# Side-chain preferences of a minibinder against an HxlR family regulator

A tryptophan projects from one of the helices that form the binding site on this target, an HxlR family transcriptional regulator from Actinomycetes. Around it lie aliphatic side chains and several acidic residues. The starting binder was a helical minibinder of 75 residues. All structures and binding effects described here were predicted by computation, and none was measured.

Target sequence: MTQLGQYTCGLDAAFAVVDGKWKPLILWELQEGPKRFNALHRSLPGVSQKMLTQHLKELQRHGVVHRESYHEVPPRVEYSMTPVGRELLDALEPLGDWATKHIALICEGEAS

Starting binder sequence: SELARRLRGLSRRRKALVAFAGHWMIQKGRREAIEEVRRRLGRDSPEARRLVREVRRIFRAALRIFLEFYDRYLS

Co-folded model of the target and the binder:
Amino acid sequence: MTQLGQYTCGLDAAFAVVDGKWKPLILWELQEGPKRFNALHRSLPGVSQKMLTQHLKELQRHGVVHRESYHEVPPRVEYSMTPVGRELLDALEPLGDWATKHIALICEGEAS
Amino acid sequence: SELARRLRGLSRRRKALVAFAGHWMIQKGRREAIEEVRRRLGRDSPEARRLVREVRRIFRAALRIFLEFYDRYLS
Repeated sequence: MTQLGQYTCGLDAAFAVVDGKWKPLILWELQEGPKRFNALHRSLPGVSQKMLTQHLKELQRHGVVHRESYHEVPPRVEYSMTPVGRELLDALEPLGDWATKHIALICEGEAS
Repeated sequence: SELARRLRGLSRRRKALVAFAGHWMIQKGRREAIEEVRRRLGRDSPEARRLVREVRRIFRAALRIFLEFYDRYLS
């Protein structure tokens, strides 16, 4: 059972990361290391706090993001990429390179 | 424009691929620029830290432009 075992197909989980305005950006920001909510919010122009919270919860359910609460005053909460999330982004790198290389064909695929 | 019309007419999955390519290009470019600054000037020098902040500012502006494009053509 994978950490993404809540999905019936691994492609569904990968698509959830690729398909969307904010989720890929959240994962890219977390690739650099753990971040607090406000740091993520500042790095994502235009995302609302409500939307960011929702996406972080979804990414936690997918097993690609981990939320840790440290006991200090005030409490410090950090989000980080899980090992599964890192593996997912690594697997998506060649897809990103492929999509960039062939962007014209992707944009023209049904137009001819 | 004709490109804009073609983008709006793409299937949902093709729009997702175009959006992913845009996200990837921006984030890869930022990573590579930061790595180049650090390679040339060292990670901890004040000049390297200042230039990394400028790189992040520039790519955040590029991201803002991309997100407006996303909303108009790919959402």

The binder's second helix ran across the site, passing that tryptophan, Trp28, while its third helix lay against the target's Lys21, Trp22, Leu25 and Pro45. Each variant carried one change to the binder and was compared with the current lead, the best design up to that point.

## The loop and the start of helix 2

L10T, in the loop between the binder's first two helices, ranked worse than the starting design. Leu10 had rested against the target's Cys107, whereas threonine made no lasting contact, and the binder's Leu7 lost Cys107 as well. The shorter, more polar side chain probably could not cover the cysteine.

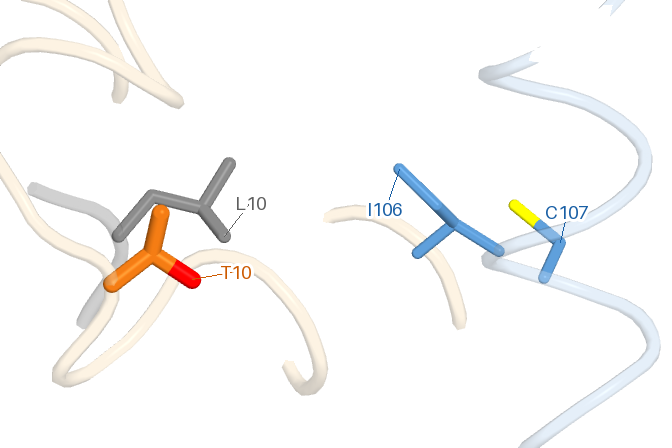
The L10T change near the target's Ile106 and Cys107, with the old side chain in gray, the new one in orange and target residues in blue. Each close-up shows one of several predicted models, with close polar atoms joined by dashes; the description keeps to bonds found in a majority of the models.

R14H, early in helix 2, was inferior by the score, and the starting design remained the current lead. Arg14 had formed a hydrogen bond to the backbone of the target's Ile106, lain against Gly109 and made a salt bridge with Glu110. Histidine retained none of these. It is shorter than arginine and mostly uncharged at neutral pH, which would explain the loss.

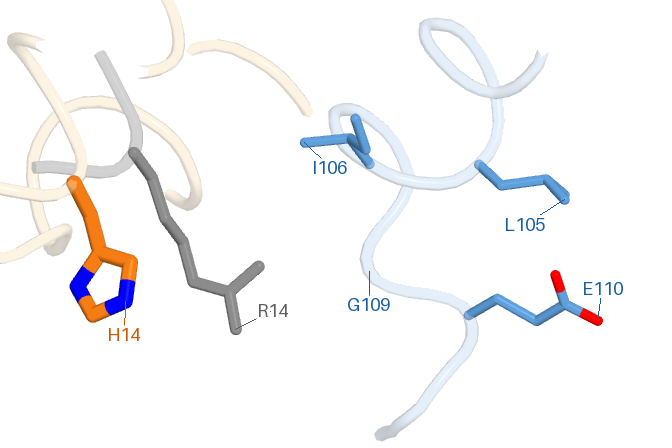
Binder change R14H, shown with target residues Leu105, Ile106, Gly109 and Glu110.

## Helix 2 and the preceding loop

W24Q, in the middle of helix 2, ranked better and became the current lead. The binder's Trp24 had contacted the target's Trp28, Glu93, Gly96 and Asp97, with a hydrogen bond to Asp97. Glutamine kept that bond and the packing on the first three residues, and added a hydrogen bond to the backbone of Glu93. The binder's Lys28 also gained a salt bridge with Glu93, and its Leu17 replaced Phe20 against the target's Leu95. A flexible amide appeared to suit this acidic patch better than a bulky ring.

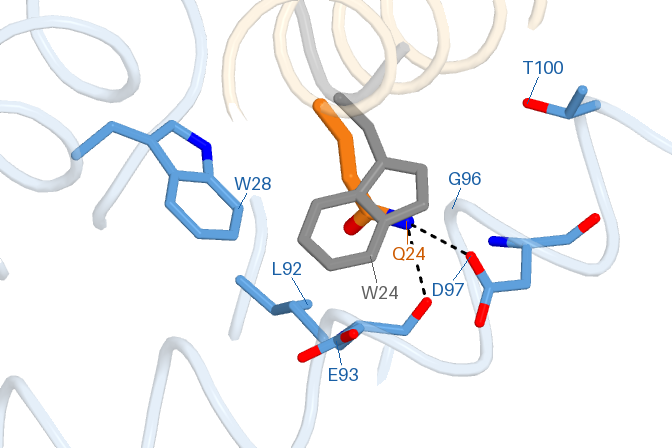
W24Q on the binder, facing the target's Trp28, Leu92, Glu93, Gly96, Asp97 and Thr100.

The adjacent change H23M was superior by the score and was carried forward together with W24Q. His23 had touched the target's Pro24 and Leu25 and hydrogen-bonded to the backbone of Lys21, while methionine lay against Leu25 and Trp28. The gain came despite the loss of that bond, of another from the binder's Tyr70 to the same backbone, and of a salt bridge between binder Arg13 and target Asp12. Nonpolar contact with the leucine and tryptophan may have outweighed these losses.

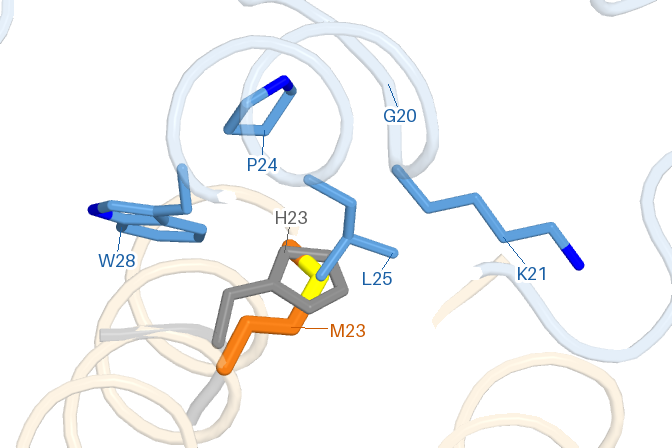
H23M beside target residues Gly20, Lys21, Pro24, Leu25 and Trp28.

With R12P, at the start of helix 2, the ranking was essentially unchanged, and the current lead was kept. Arg12 had formed a salt bridge with the target's Asp19, and proline had no persistent partner. The bridge seemed to contribute little, and proline is often tolerated in the first turn of a helix.

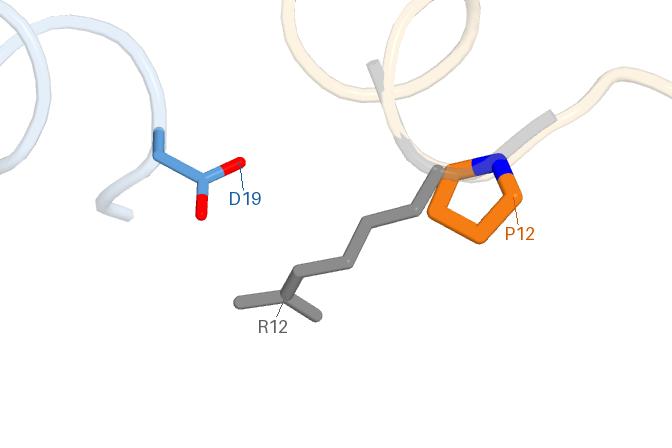
The binder's R12P change and the target's Asp19.

M23E ranked far worse than the current lead. Methionine had covered the target's Leu25 and Trp28, but glutamate touched only Leu25, and the binder's Leu67 lost its own contact with that leucine. A carboxylate is costly to remove from water, and this nonpolar surface probably offered nothing in return. The result agreed with the preference for methionine over histidine.

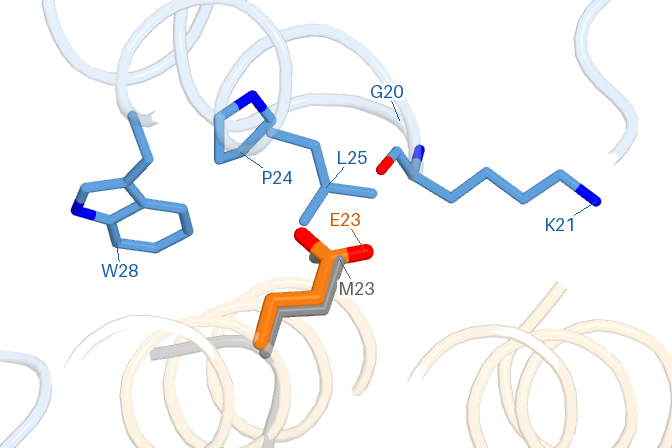
M23E, drawn with the target's Gly20, Lys21, Pro24, Leu25 and Trp28.

One turn along helix 2, Q27I was level with the current lead by the score and was not adopted. Gln27 had contacted only the target's Trp28, whereas isoleucine met Leu25 as well. The added nonpolar contact brought no evident advantage.

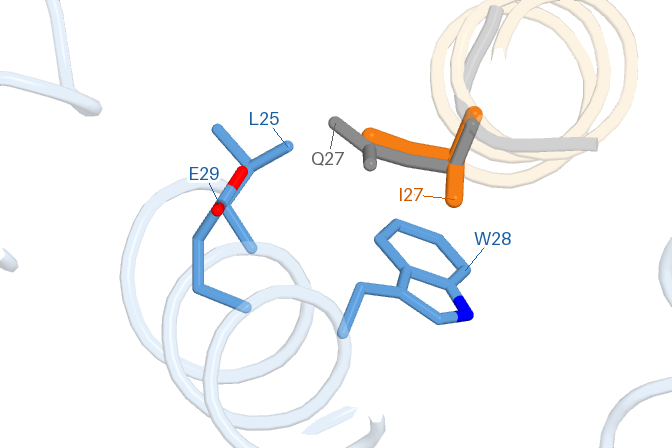
Binder change Q27I next to target residues Leu25, Trp28 and Glu29.

Back in the loop, L10M ranked about the same, so leucine was retained. In the current lead, Leu10 touched the target's Cys107 and Glu110. Methionine kept only Cys107, and the binder's Arg6 lost its contact with that cysteine. Taken with the threonine variant, this suggested that the position needed a nonpolar side chain long enough to reach Cys107, with some freedom in its shape.

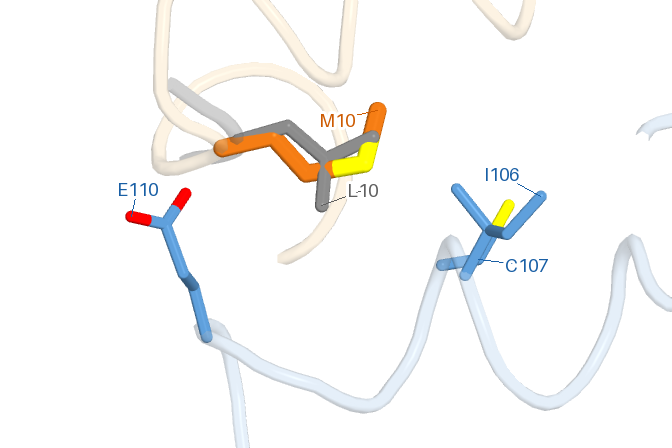
L10M in the binder's loop, with the target's Ile106, Cys107 and Glu110.

## Helix 3 and the early turns of helix 2

L67Q, in helix 3, was far inferior by the score. Leu67 had sat against the target's Lys21, Trp22 and Leu25. Glutamine kept the first two and formed a hydrogen bond to the backbone of Pro45, but it no longer met Leu25. The new bond apparently did not compensate for placing a polar amide in a largely nonpolar setting.

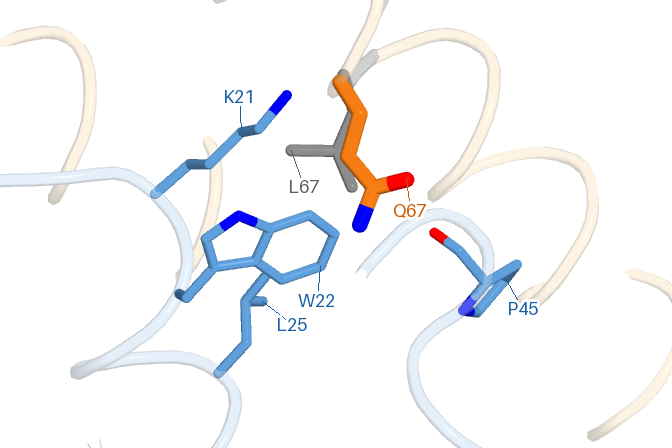
L67Q among target residues Lys21, Trp22, Leu25 and Pro45.

The helix 2 change A21D ranked far worse. The binder's Ala21 had packed against the target's Ala99, and the aspartate variant could not be placed on the target with confidence, so its contacts could not be read. Two facing alanines imply a close approach between helices, which would leave little room for a larger, charged group. The target's nearby Asp97 may have added repulsion.

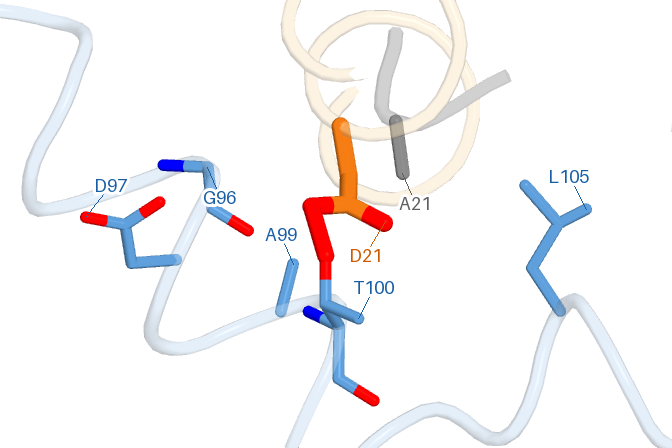
The binder's A21D change with the target's Gly96, Asp97, Ala99, Thr100 and Leu105.

V18L, a turn earlier in the same helix, made no appreciable difference to the ranking and was set aside. The binder's Val18 had touched the target's Ile103, and leucine extended this to Ile106 and Cys107. The surface accepted either aliphatic residue, but the wider contact did not improve the prediction.

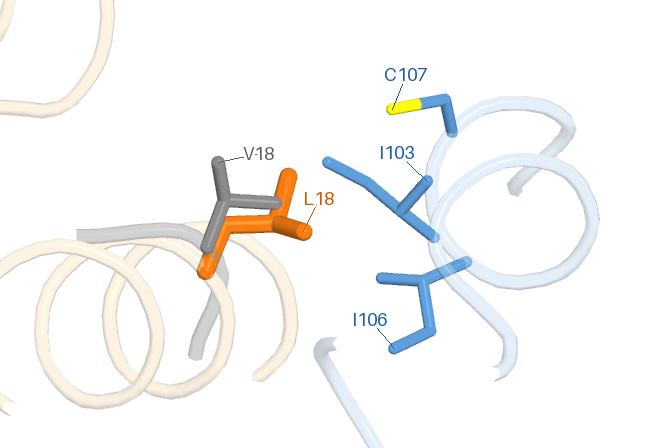
V18L opposite target residues Ile103, Ile106 and Cys107.

R64E reversed a charge on helix 3 and ranked on a par with the current lead, which was kept. Both arginine and glutamate lay against the target's Pro45. The binder's Arg60 exchanged a contact with the target's Ser43 for a hydrogen bond to the backbone of Arg42. Neither residue at position 64 formed a salt bridge, which may explain why the sign of the charge mattered so little.

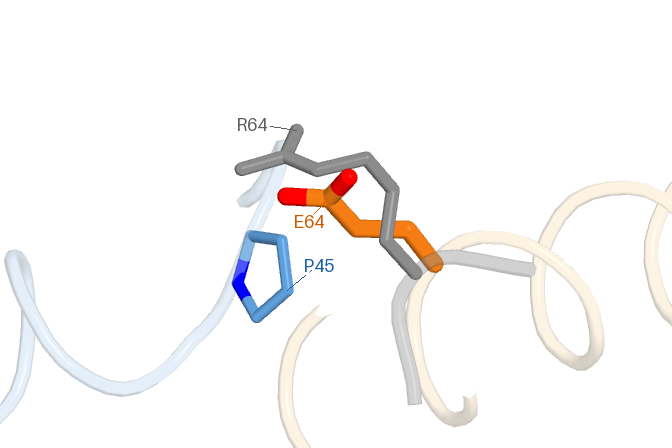
R64E on the binder beside the target's Pro45.

By the score, L17D in helix 2 was far inferior. The binder's Leu17 had nestled among the target's Leu95, Ala99 and Ile106. With aspartate in its place, the prediction gave no reliable arrangement of the complex. The likely cause was the removal of a hydrophobic anchor, combined with the introduction of a charge among nonpolar side chains.

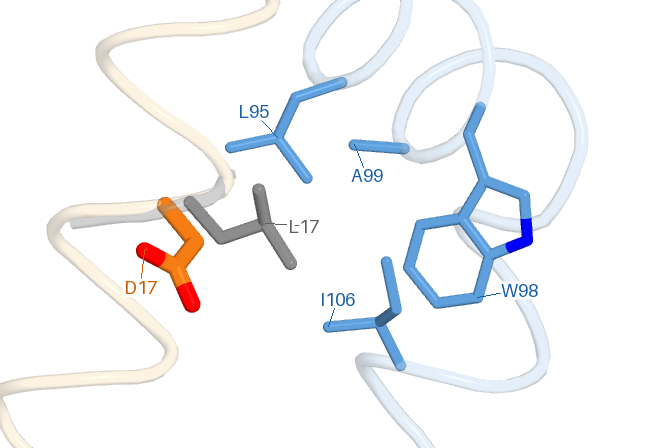
The L17D variant laid onto the earlier design's pose, with target residues Leu95, Trp98, Ala99 and Ile106.

## Helix 2 along the target's Asp19 and Trp28

R12D ranked about equally with the current lead and was not taken up. The salt bridge from Arg12 to the target's Asp19 disappeared, and the new aspartate made no consistent contact. Since proline had also been neutral here, the position appeared to lie at a tolerant edge of the interface.

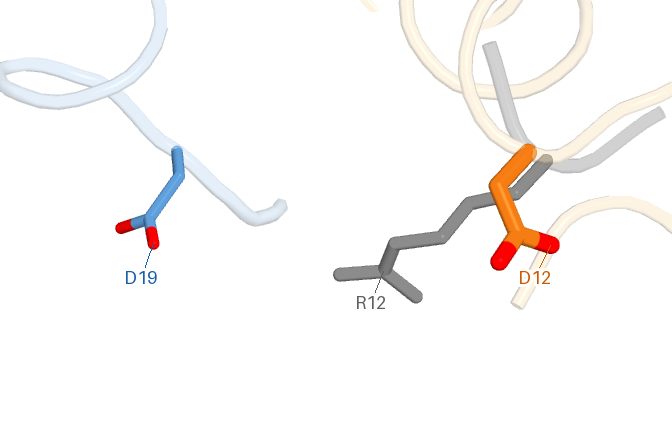
Binder change R12D near the target's Asp19.

F20R, in the middle of helix 2, ranked far worse. The ring of the binder's Phe20 had been surrounded by the target's Pro24, Trp28, Leu92 and Gly96, and the arginine variant yielded no dependable binding geometry. Although arginine is also large, its charged tip was probably unsuited to this nonpolar hollow.

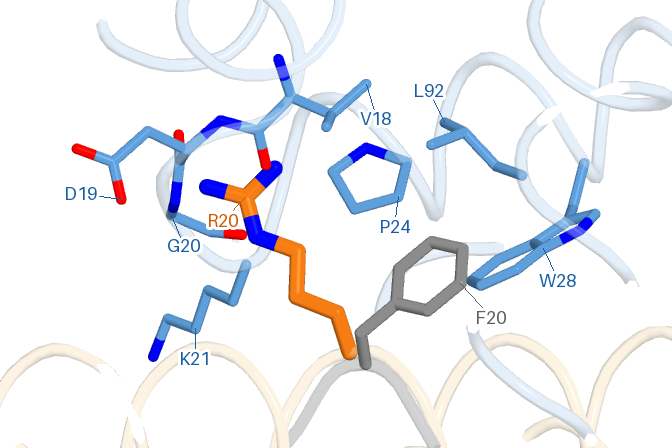
The F20R variant laid onto the earlier design's pose, with the target's Val18, Asp19, Gly20, Lys21, Pro24, Trp28 and Leu92.

Q27M proved superior by the score and joined W24Q and H23M in the current lead. Where Gln27 had touched only the target's Trp28, methionine spanned Leu25, Trp28 and Glu29. The binder's Arg31 also gained a hydrogen bond to the target's Gln31. Because isoleucine had reached Leu25 without benefit, hydrophobicity alone seemed insufficient, and the longer, unbranched chain of methionine may have fitted the surface more closely.

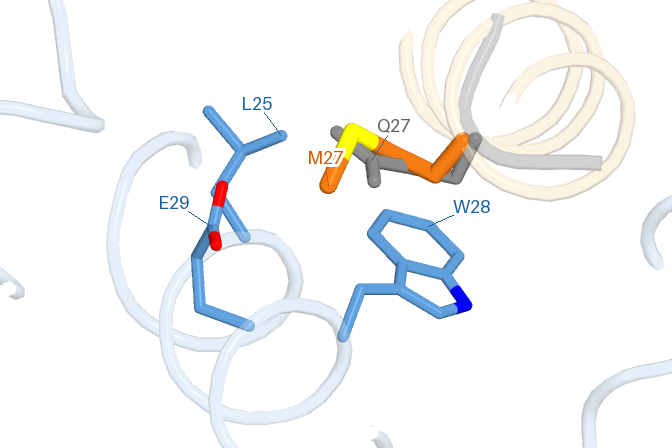
Q27M alongside target residues Leu25, Trp28 and Glu29.

Q24I ranked far worse, and glutamine was retained. Isoleucine still lay against the target's Trp28, Glu93 and Gly96, but it could form neither the hydrogen bond to Asp97 nor the one to the Glu93 backbone. The binder's Met23 also lost contact with the target's Trp28. Tryptophan, glutamine and isoleucine all packed here, yet glutamine alone made both bonds, which suggested that hydrogen bonding governed the preference.

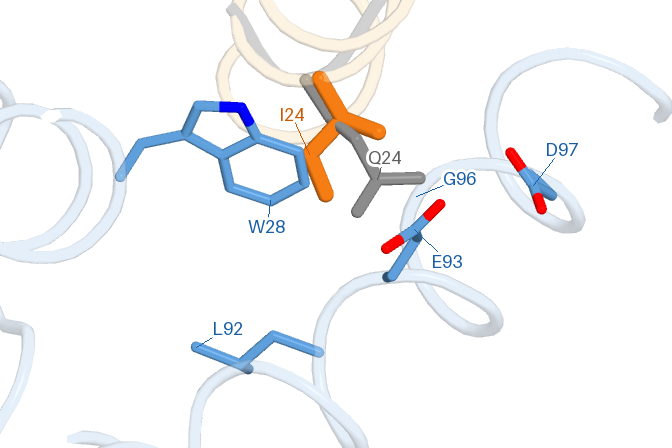
Q24I facing the target's Trp28, Leu92, Glu93, Gly96 and Asp97.

## The complete interface

The best design combined H23M, W24Q and Q27M. It ranked far better than the starting design, and its interface was predicted with confidence. All three altered residues lay in helix 2 and touched the target's Trp28.

Final binder sequence: SELARRLRGLSRRRKALVAFAGMQMIMKGRREAIEEVRRRLGRDSPEARRLVREVRRIFRAALRIFLEFYDRYLS

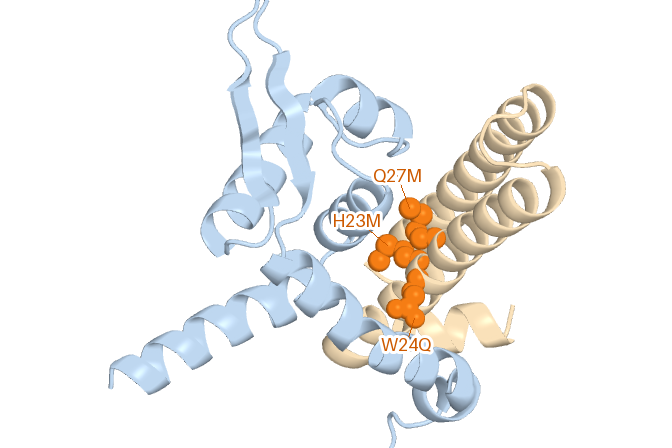
The whole final complex, with the target in pale blue, the binder in pale orange and the side chains that differ from the start as orange spheres.

The predictions favored a nonpolar core along the binder's helix 2: leucine at 17 against the target's Leu95, Ala99 and Ile106, phenylalanine at 20 between Pro24, Trp28 and Leu92, and a small alanine at 21 opposite Ala99. Methionines at binder positions 23 and 27 were preferred over the target's Leu25 and Trp28. Leucine at 67 covered Leu25 from helix 3, and either leucine or methionine at 10 served against Cys107.

Polar side chains were favored where they had well-placed partners, namely glutamine at binder position 24 for the target's Asp97 and Glu93 backbone, and arginine at 14 for Glu110 and the Ile106 backbone. Salt bridges from the binder's Lys28, Arg30, Arg31, Arg56 and Asp71 bordered the core but were not tested. Binder positions 12 and 64 tolerated charge reversal, and 18 accepted valine or leucine.

The predictions argued most strongly against a charge at binder positions 17, 20, 21 or 23, a polar amide at 67, and a side chain unable to hydrogen-bond at 24. They also disfavored shortening the side chains that reached the target from positions 10 and 14.